A surface that mixes acidic loops, oily side chains and beta strands is an awkward thing to bind. Covering its oily parts is favorable, but every polar group stripped of water needs a new partner. That is the problem posed by this site on an IPExxxVDY family protein from Bacteroidota, and our binder is a nanobody.

Target sequence: MGGRQTMKTNFKIISFTELEFNGIELDLHNNYEFVYCKTEISAHQISLYFRKSNRDWAIHAAYQNLCFVLSNYTFLKQIDANPELIEDDFCLSGITFLDSDFRENNYGLMDRTLPNESDDIIFSFESDRVIRVNCETVTLIGDLINET

Starting nanobody: DVQLVESGGGLVQPGGSLRLSCAASGFTFSSYIMGWFRQAPGKEREFIGAISRSGNIIYYAISERGRFTISRDNSKNTLYLQMNSLRPEDTAVYYCAAMPYGKRRSRLRIPYKYWGQGTLVTVSS

The structures and the direction of every binding change come from computation, and none has been checked by experiment. A script picks the mutations and applies them to the current lead, the best nanobody so far. Residues are numbered sequentially along each chain, without an antibody scheme.

## Round 1

In the nanobody's CDR2 loop, Ile58 pairs its backbone with target Tyr107 and Leu109. In CDR3, Lys103 and Arg104 rest on target Trp57, with Arg104 also reaching Asn30. What do I58R, K103V and R104M do together?

Prediction: Computed binding drops sharply. The model cannot place the variant reliably, and no single mutation can be blamed.

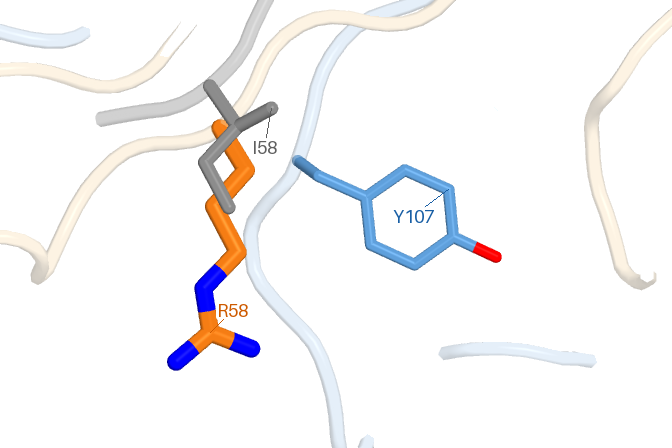
I58R beside target Tyr107, with the old side chain gray, the new one orange and target residues blue. Dashes in these pictures mark polar contacts in a single prediction; only those that persist from model to model count as bonds in the text.

## Round 2

Binder Arg105 forms a salt bridge with target Glu126, leans on His29 and hydrogen-bonds to Asn30 and Ser93. How does R105S fare?

Prediction: The variant is less likely to bind, by the model. Serine keeps only the backbone bond to target Asn30. Short and neutral, it cannot replace a salt bridge that probably helps the starting design.

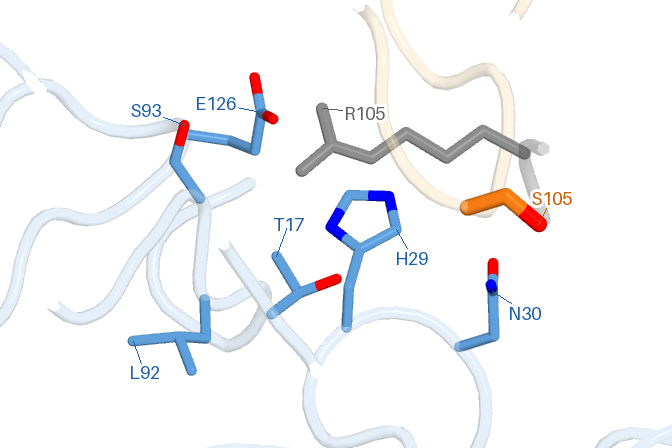
R105S with target His29, Asn30, Ser93 and Glu126.

## Round 3

What if binder Arg104, lying against target Asn30 and Trp57, changes alone through R104L?

Prediction: Binding is predicted to weaken greatly. No dependable pose emerges to explain why, though a purely oily side chain may suit this partly polar spot poorly.

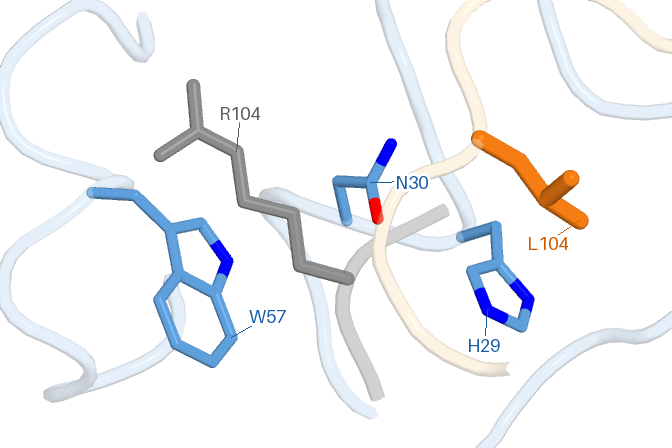
R104L laid onto the earlier pose, near target His29, Asn30 and Trp57.

## Round 4

Binder Asn56 touches and hydrogen-bonds to target Asp128. What comes of N56F?

Prediction: Computed binding goes up, and N56F enters the current lead. The ring settles against target Ile79, Tyr107 and Asp128, suggesting that broader packing outweighs the lost hydrogen bond.

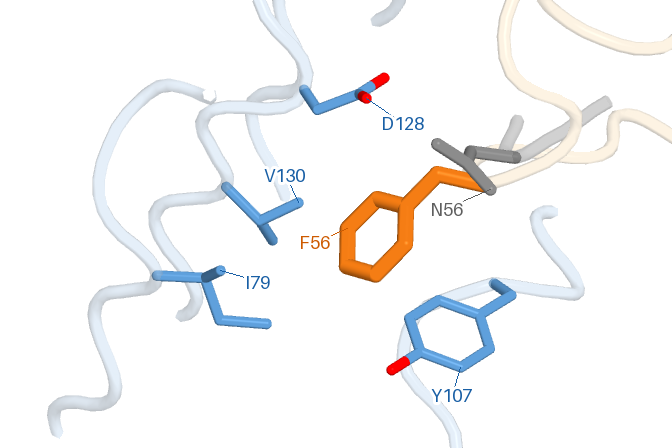
N56F among target Ile79, Tyr107, Asp128 and Val130.

## Round 5

Binder Ile58 holds target Tyr107 and Leu109 through its backbone. Does the side-chain swap I58T matter?

Prediction: It is predicted to strengthen binding and is carried forward. The backbone pairing persists while some nearby contacts disappear, so contacts do not explain the gain. Threonine may preserve the strand's shape while sitting more comfortably in water.

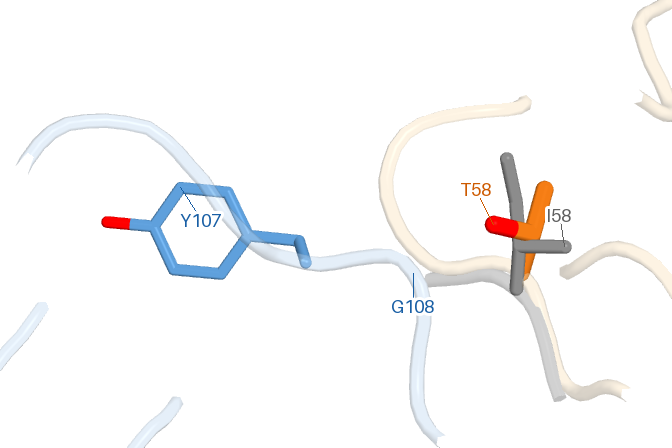
I58T alongside target Tyr107 and Gly108.

## Round 6

Binder Phe56 lies against target Ile79, Tyr107 and Asp128. What happens with F56I?

Prediction: The model finds binding much less likely. Isoleucine only grazes target Asn82, Asn106 and Asp128, and binder Tyr60 loses its backbone bond to target Asp111. Oiliness apparently is not enough without the ring's reach and flat face.

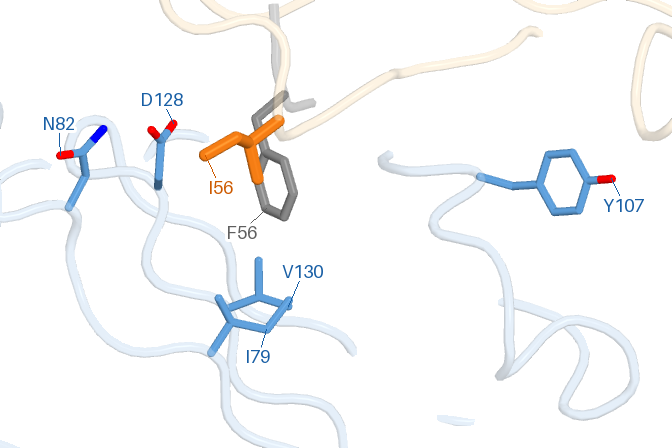
F56I with target Ile79, Asn82, Tyr107 and Asp128.

## Round 7

Binder Tyr59 nestles against target Phe16, Ser93 and Leu109 and hydrogen-bonds to Ser93 and Ser124. What does Y59T do?

Prediction: Computed binding falls steeply. The nanobody shifts, with Thr59 meeting target Tyr107 and Gly108 instead. Threonine has a hydroxyl too, but is probably too short to deliver it to the serines.

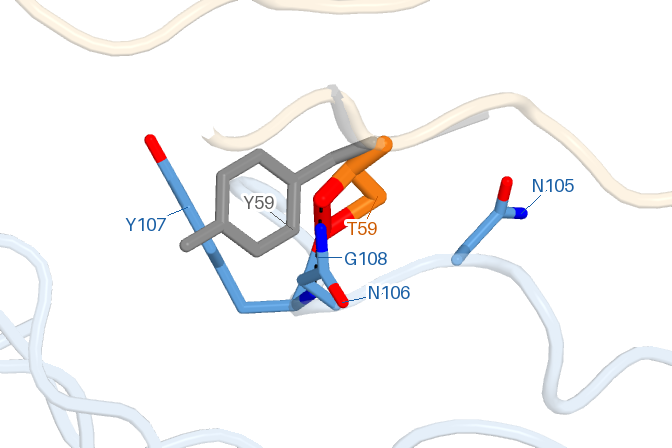
Y59T near target Tyr107 and Gly108, with the old binder laid onto the new pose.

## Round 8

How about Y59D, which puts a charge where that same tyrosine meets target Phe16, Leu109 and the serines?

Prediction: Much weaker binding is expected. In a shifted pose, Asp59 bonds to the target backbone from Gly108 to Met110, and binder Thr58 loses its strand pairing. A small charged group seems a poor substitute for a packed ring.

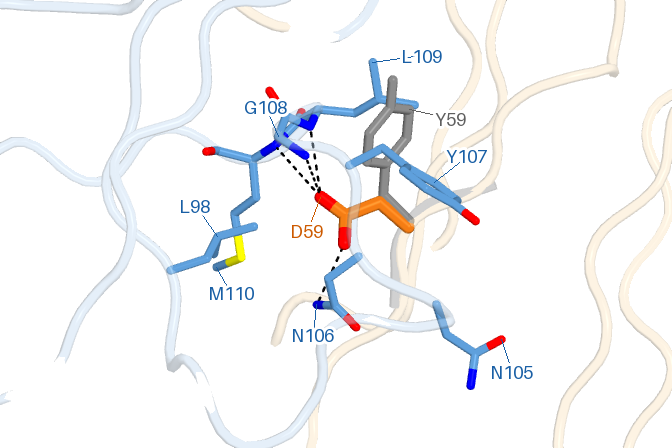
Y59D near target Gly108, Leu109 and Met110, with the old binder laid onto the new pose.

## Round 9

In the current lead, Arg105 touches target His29 and makes backbone hydrogen bonds to His29 and Asn30. What follows from R105H?

Prediction: Computed binding holds about level, and arginine stays. Histidine bonds to target Asn30 and rests against Trp57. With the salt bridge to target Glu126 already absent, there may be little to lose.

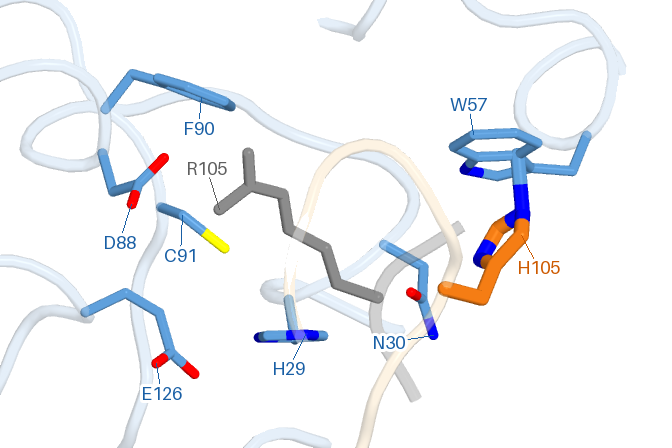
R105H with target His29, Asn30 and Trp57.

## Round 10

Binder Ile33 brushes target Glu126, binder Tyr101 contacts target Asp88 and Glu126, and binder Arg104 lies on target Trp57. What do I33V, Y101R and R104Y do?

Prediction: The variant is more likely to bind, by the model, and becomes the current lead. Arg101 forms a salt bridge with target Glu87, while Val33 and Tyr104 make only glancing contact. A positive charge plausibly suits this acidic loop, but the credit cannot be divided among the mutations.

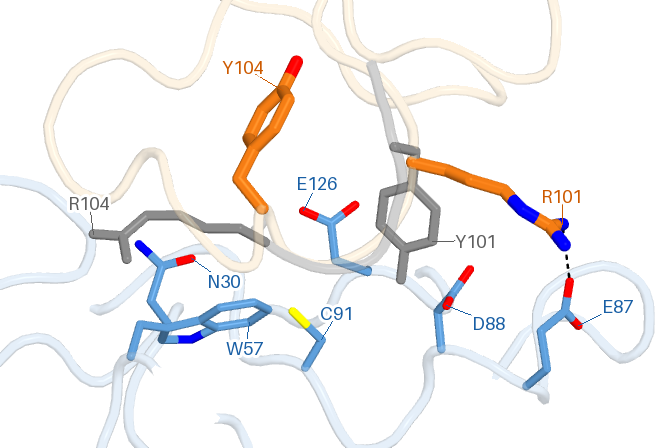
Y101R and R104Y with target Trp57, Glu87, Asp88 and Glu126.

## Round 11

Binder Tyr59 still spans target Phe16, Ser93, Leu109 and Ser124. What is the effect of Y59A?

Prediction: Modelled binding goes far down. Alanine retains only the contact with target Leu109. Since no charge is introduced, the missing ring and hydroxyl are the likely cause.

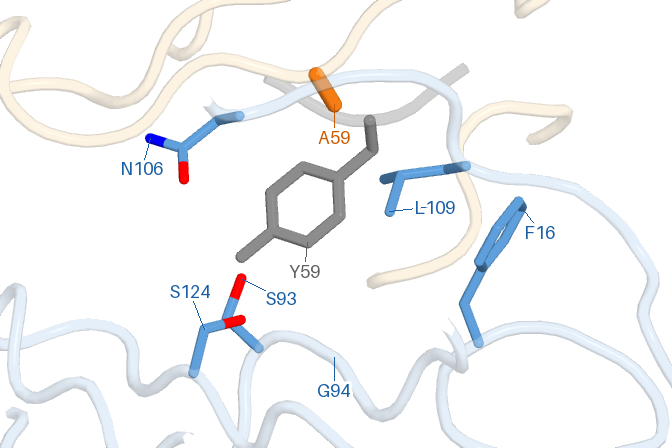
Y59A among target Phe16, Ser93, Leu109 and Ser124.

## Round 12

Binder Phe56 covers target Ile79, Tyr107 and Asp128. In CDR3, Gly102 has no steady partner and Arg105 now just skims target Trp57. How do F56T, G102A and R105L fare?

Prediction: Together they are predicted to weaken binding severely, leaving no trustworthy pose. Losing the ring at 56 would fit round 6, though the other mutations may contribute.

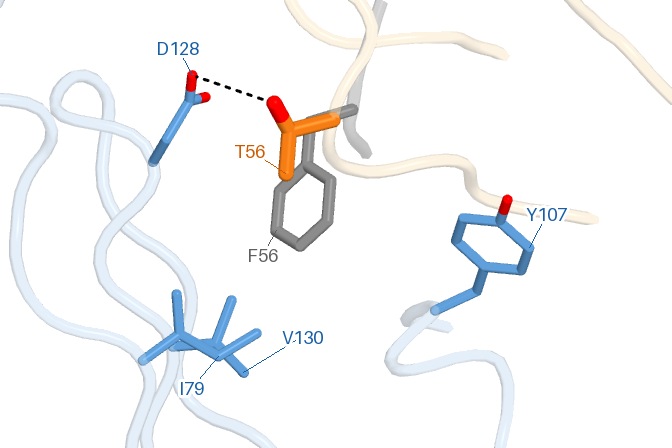
F56T with target Ile79, Tyr107, Asp128 and Val130.

## Round 13

What does R105N alone do, replacing the binder arginine that skims target Trp57?

Prediction: Computed binding is essentially unchanged, and the mutation is not kept. Asparagine touches target Ser15 instead, suggesting that this position now has no fixed role.

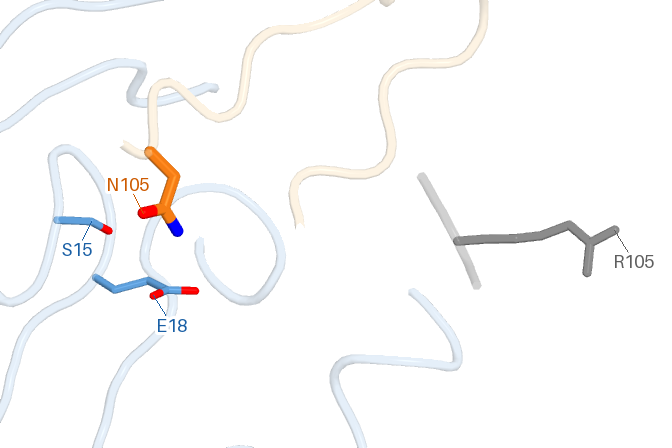
R105N near target Ser15 and Glu18, with the old binder laid onto the new pose.

## Round 14

Binder Ser54 hydrogen-bonds to target Asp128. Binder Lys103 runs past target Asn30, Trp57, Phe90 and Cys91 and bonds to the backbone of His29 and Tyr32, while binder Arg105 grazes that same tryptophan. What comes of S54Y, K103T and R105M?

Prediction: By the model, this variant is far less likely to bind. Tyr54 finds target Asn82, Glu84 and Leu85, while Thr103 and Met105 make only backbone bonds, to target His29 and Asn30 respectively. Losing lysine's long reach is a plausible cause, but it is not tested alone.

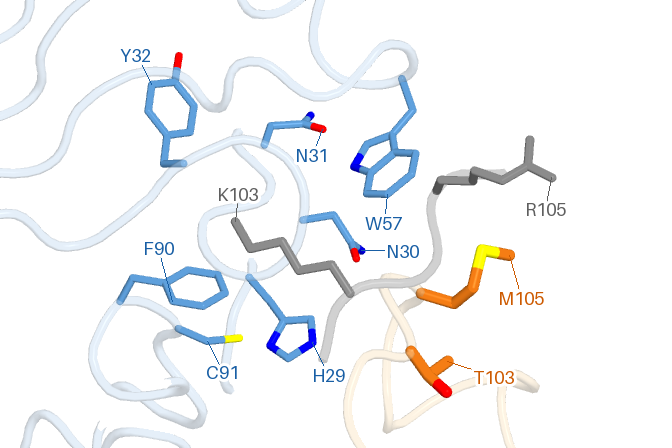
K103T and R105M with target His29, Asn30, Tyr32, Trp57 and Phe90.

## Round 15

Binder Ile57 presses against target Tyr107 and Leu109. What does I57A change?

Prediction: Computed binding declines heavily. Alanine scarcely reaches target Tyr107, which also loses its packing with binder Phe56 and its backbone pairing with binder Thr58. Isoleucine's bulk seems to brace its neighbors.

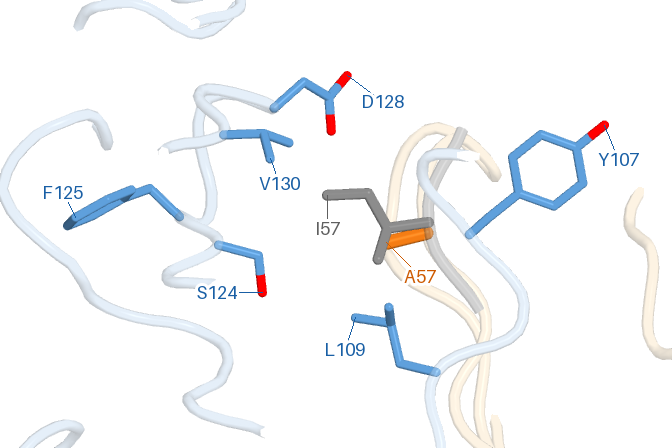
I57A beside target Tyr107 and Leu109.

## Round 16

How does Y59D behave in the updated lead, where Tyr59 still meets target Phe16, Ser93, Leu109 and Ser124?

Prediction: Binding is again predicted to weaken greatly, this time with no reliable pose. The mutations from round 10 apparently cannot compensate for the tyrosine.

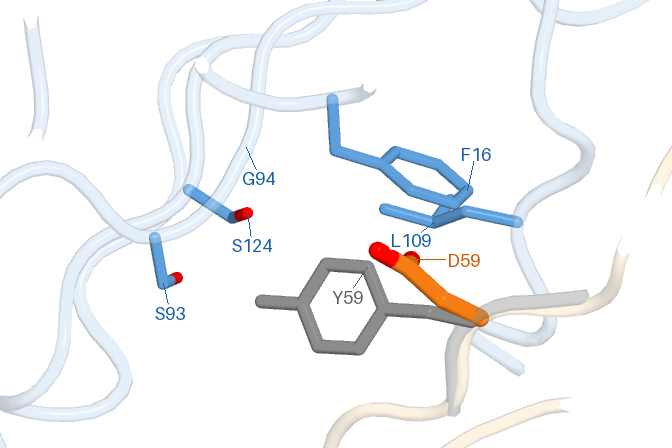
Y59D laid onto the earlier pose, among target Phe16, Ser93, Leu109 and Ser124.

## Round 17

Binder Ile57 and Tyr59 share target Leu109 and reach target Tyr107 and Phe16 respectively, while binder Leu108 has no lasting contact. What about I57L, Y59G and L108F?

Prediction: Modelled binding plunges. The nanobody shifts, its Leu57 moving to target Asn106, Asp128 and Val130. Its Gly59 only brushes target Tyr107, and its Phe108 finds no partner. Earlier rounds suggest that removing Tyr59 could be enough to explain this.

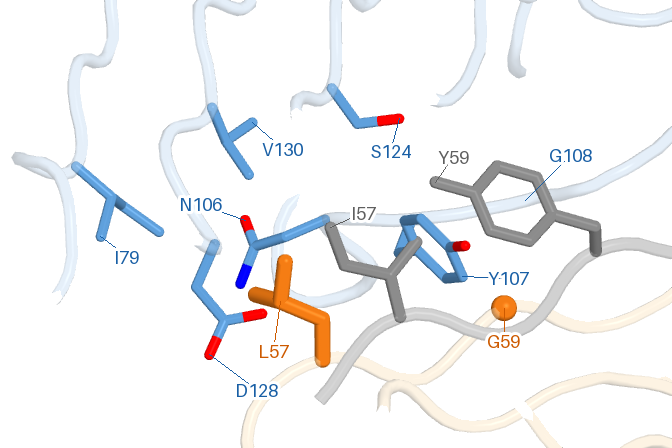
I57L and Y59G with target Asn106, Tyr107, Asp128 and Val130.

## What this target wants

The best design carries I33V, N56F, I58T, Y101R and R104Y. It has a confidently modelled interface and is predicted to be far more likely to bind than the starting nanobody.

Final sequence: DVQLVESGGGLVQPGGSLRLSCAASGFTFSSYVMGWFRQAPGKEREFIGAISRSGFITYYAISERGRFTISRDNSKNTLYLQMNSLRPEDTAVYYCAAMPRGKYRSRLRIPYKYWGQGTLVTVSS

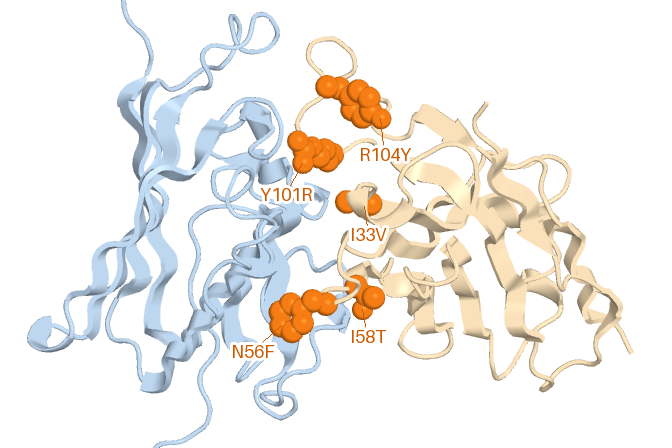
The final complex, with the target pale blue, the binder pale orange and side chains that differ from the start as orange spheres.

The predictions favor a binder strand whose positions 58 and 60 pair backbone to backbone with target Tyr107, Leu109 and Asp111. Along it, they prefer an aromatic ring at 56, a bulky hydrophobic residue such as isoleucine at 57, and threonine over isoleucine at 58. Tyrosine at 59 has the most support, combining packing against target Phe16 and Leu109 with hydrogen bonds to Ser93 and Ser124.

In CDR3, the favored design sets Arg101 against target Glu87 and stretches Lys103 past target Trp57, though both are tested only in combined mutations. Position 105 accepts histidine or asparagine once its salt bridge is gone. The predictions argue against leucine at 104 and, most consistently, against shrinking the side chains at 56, 57 or 59.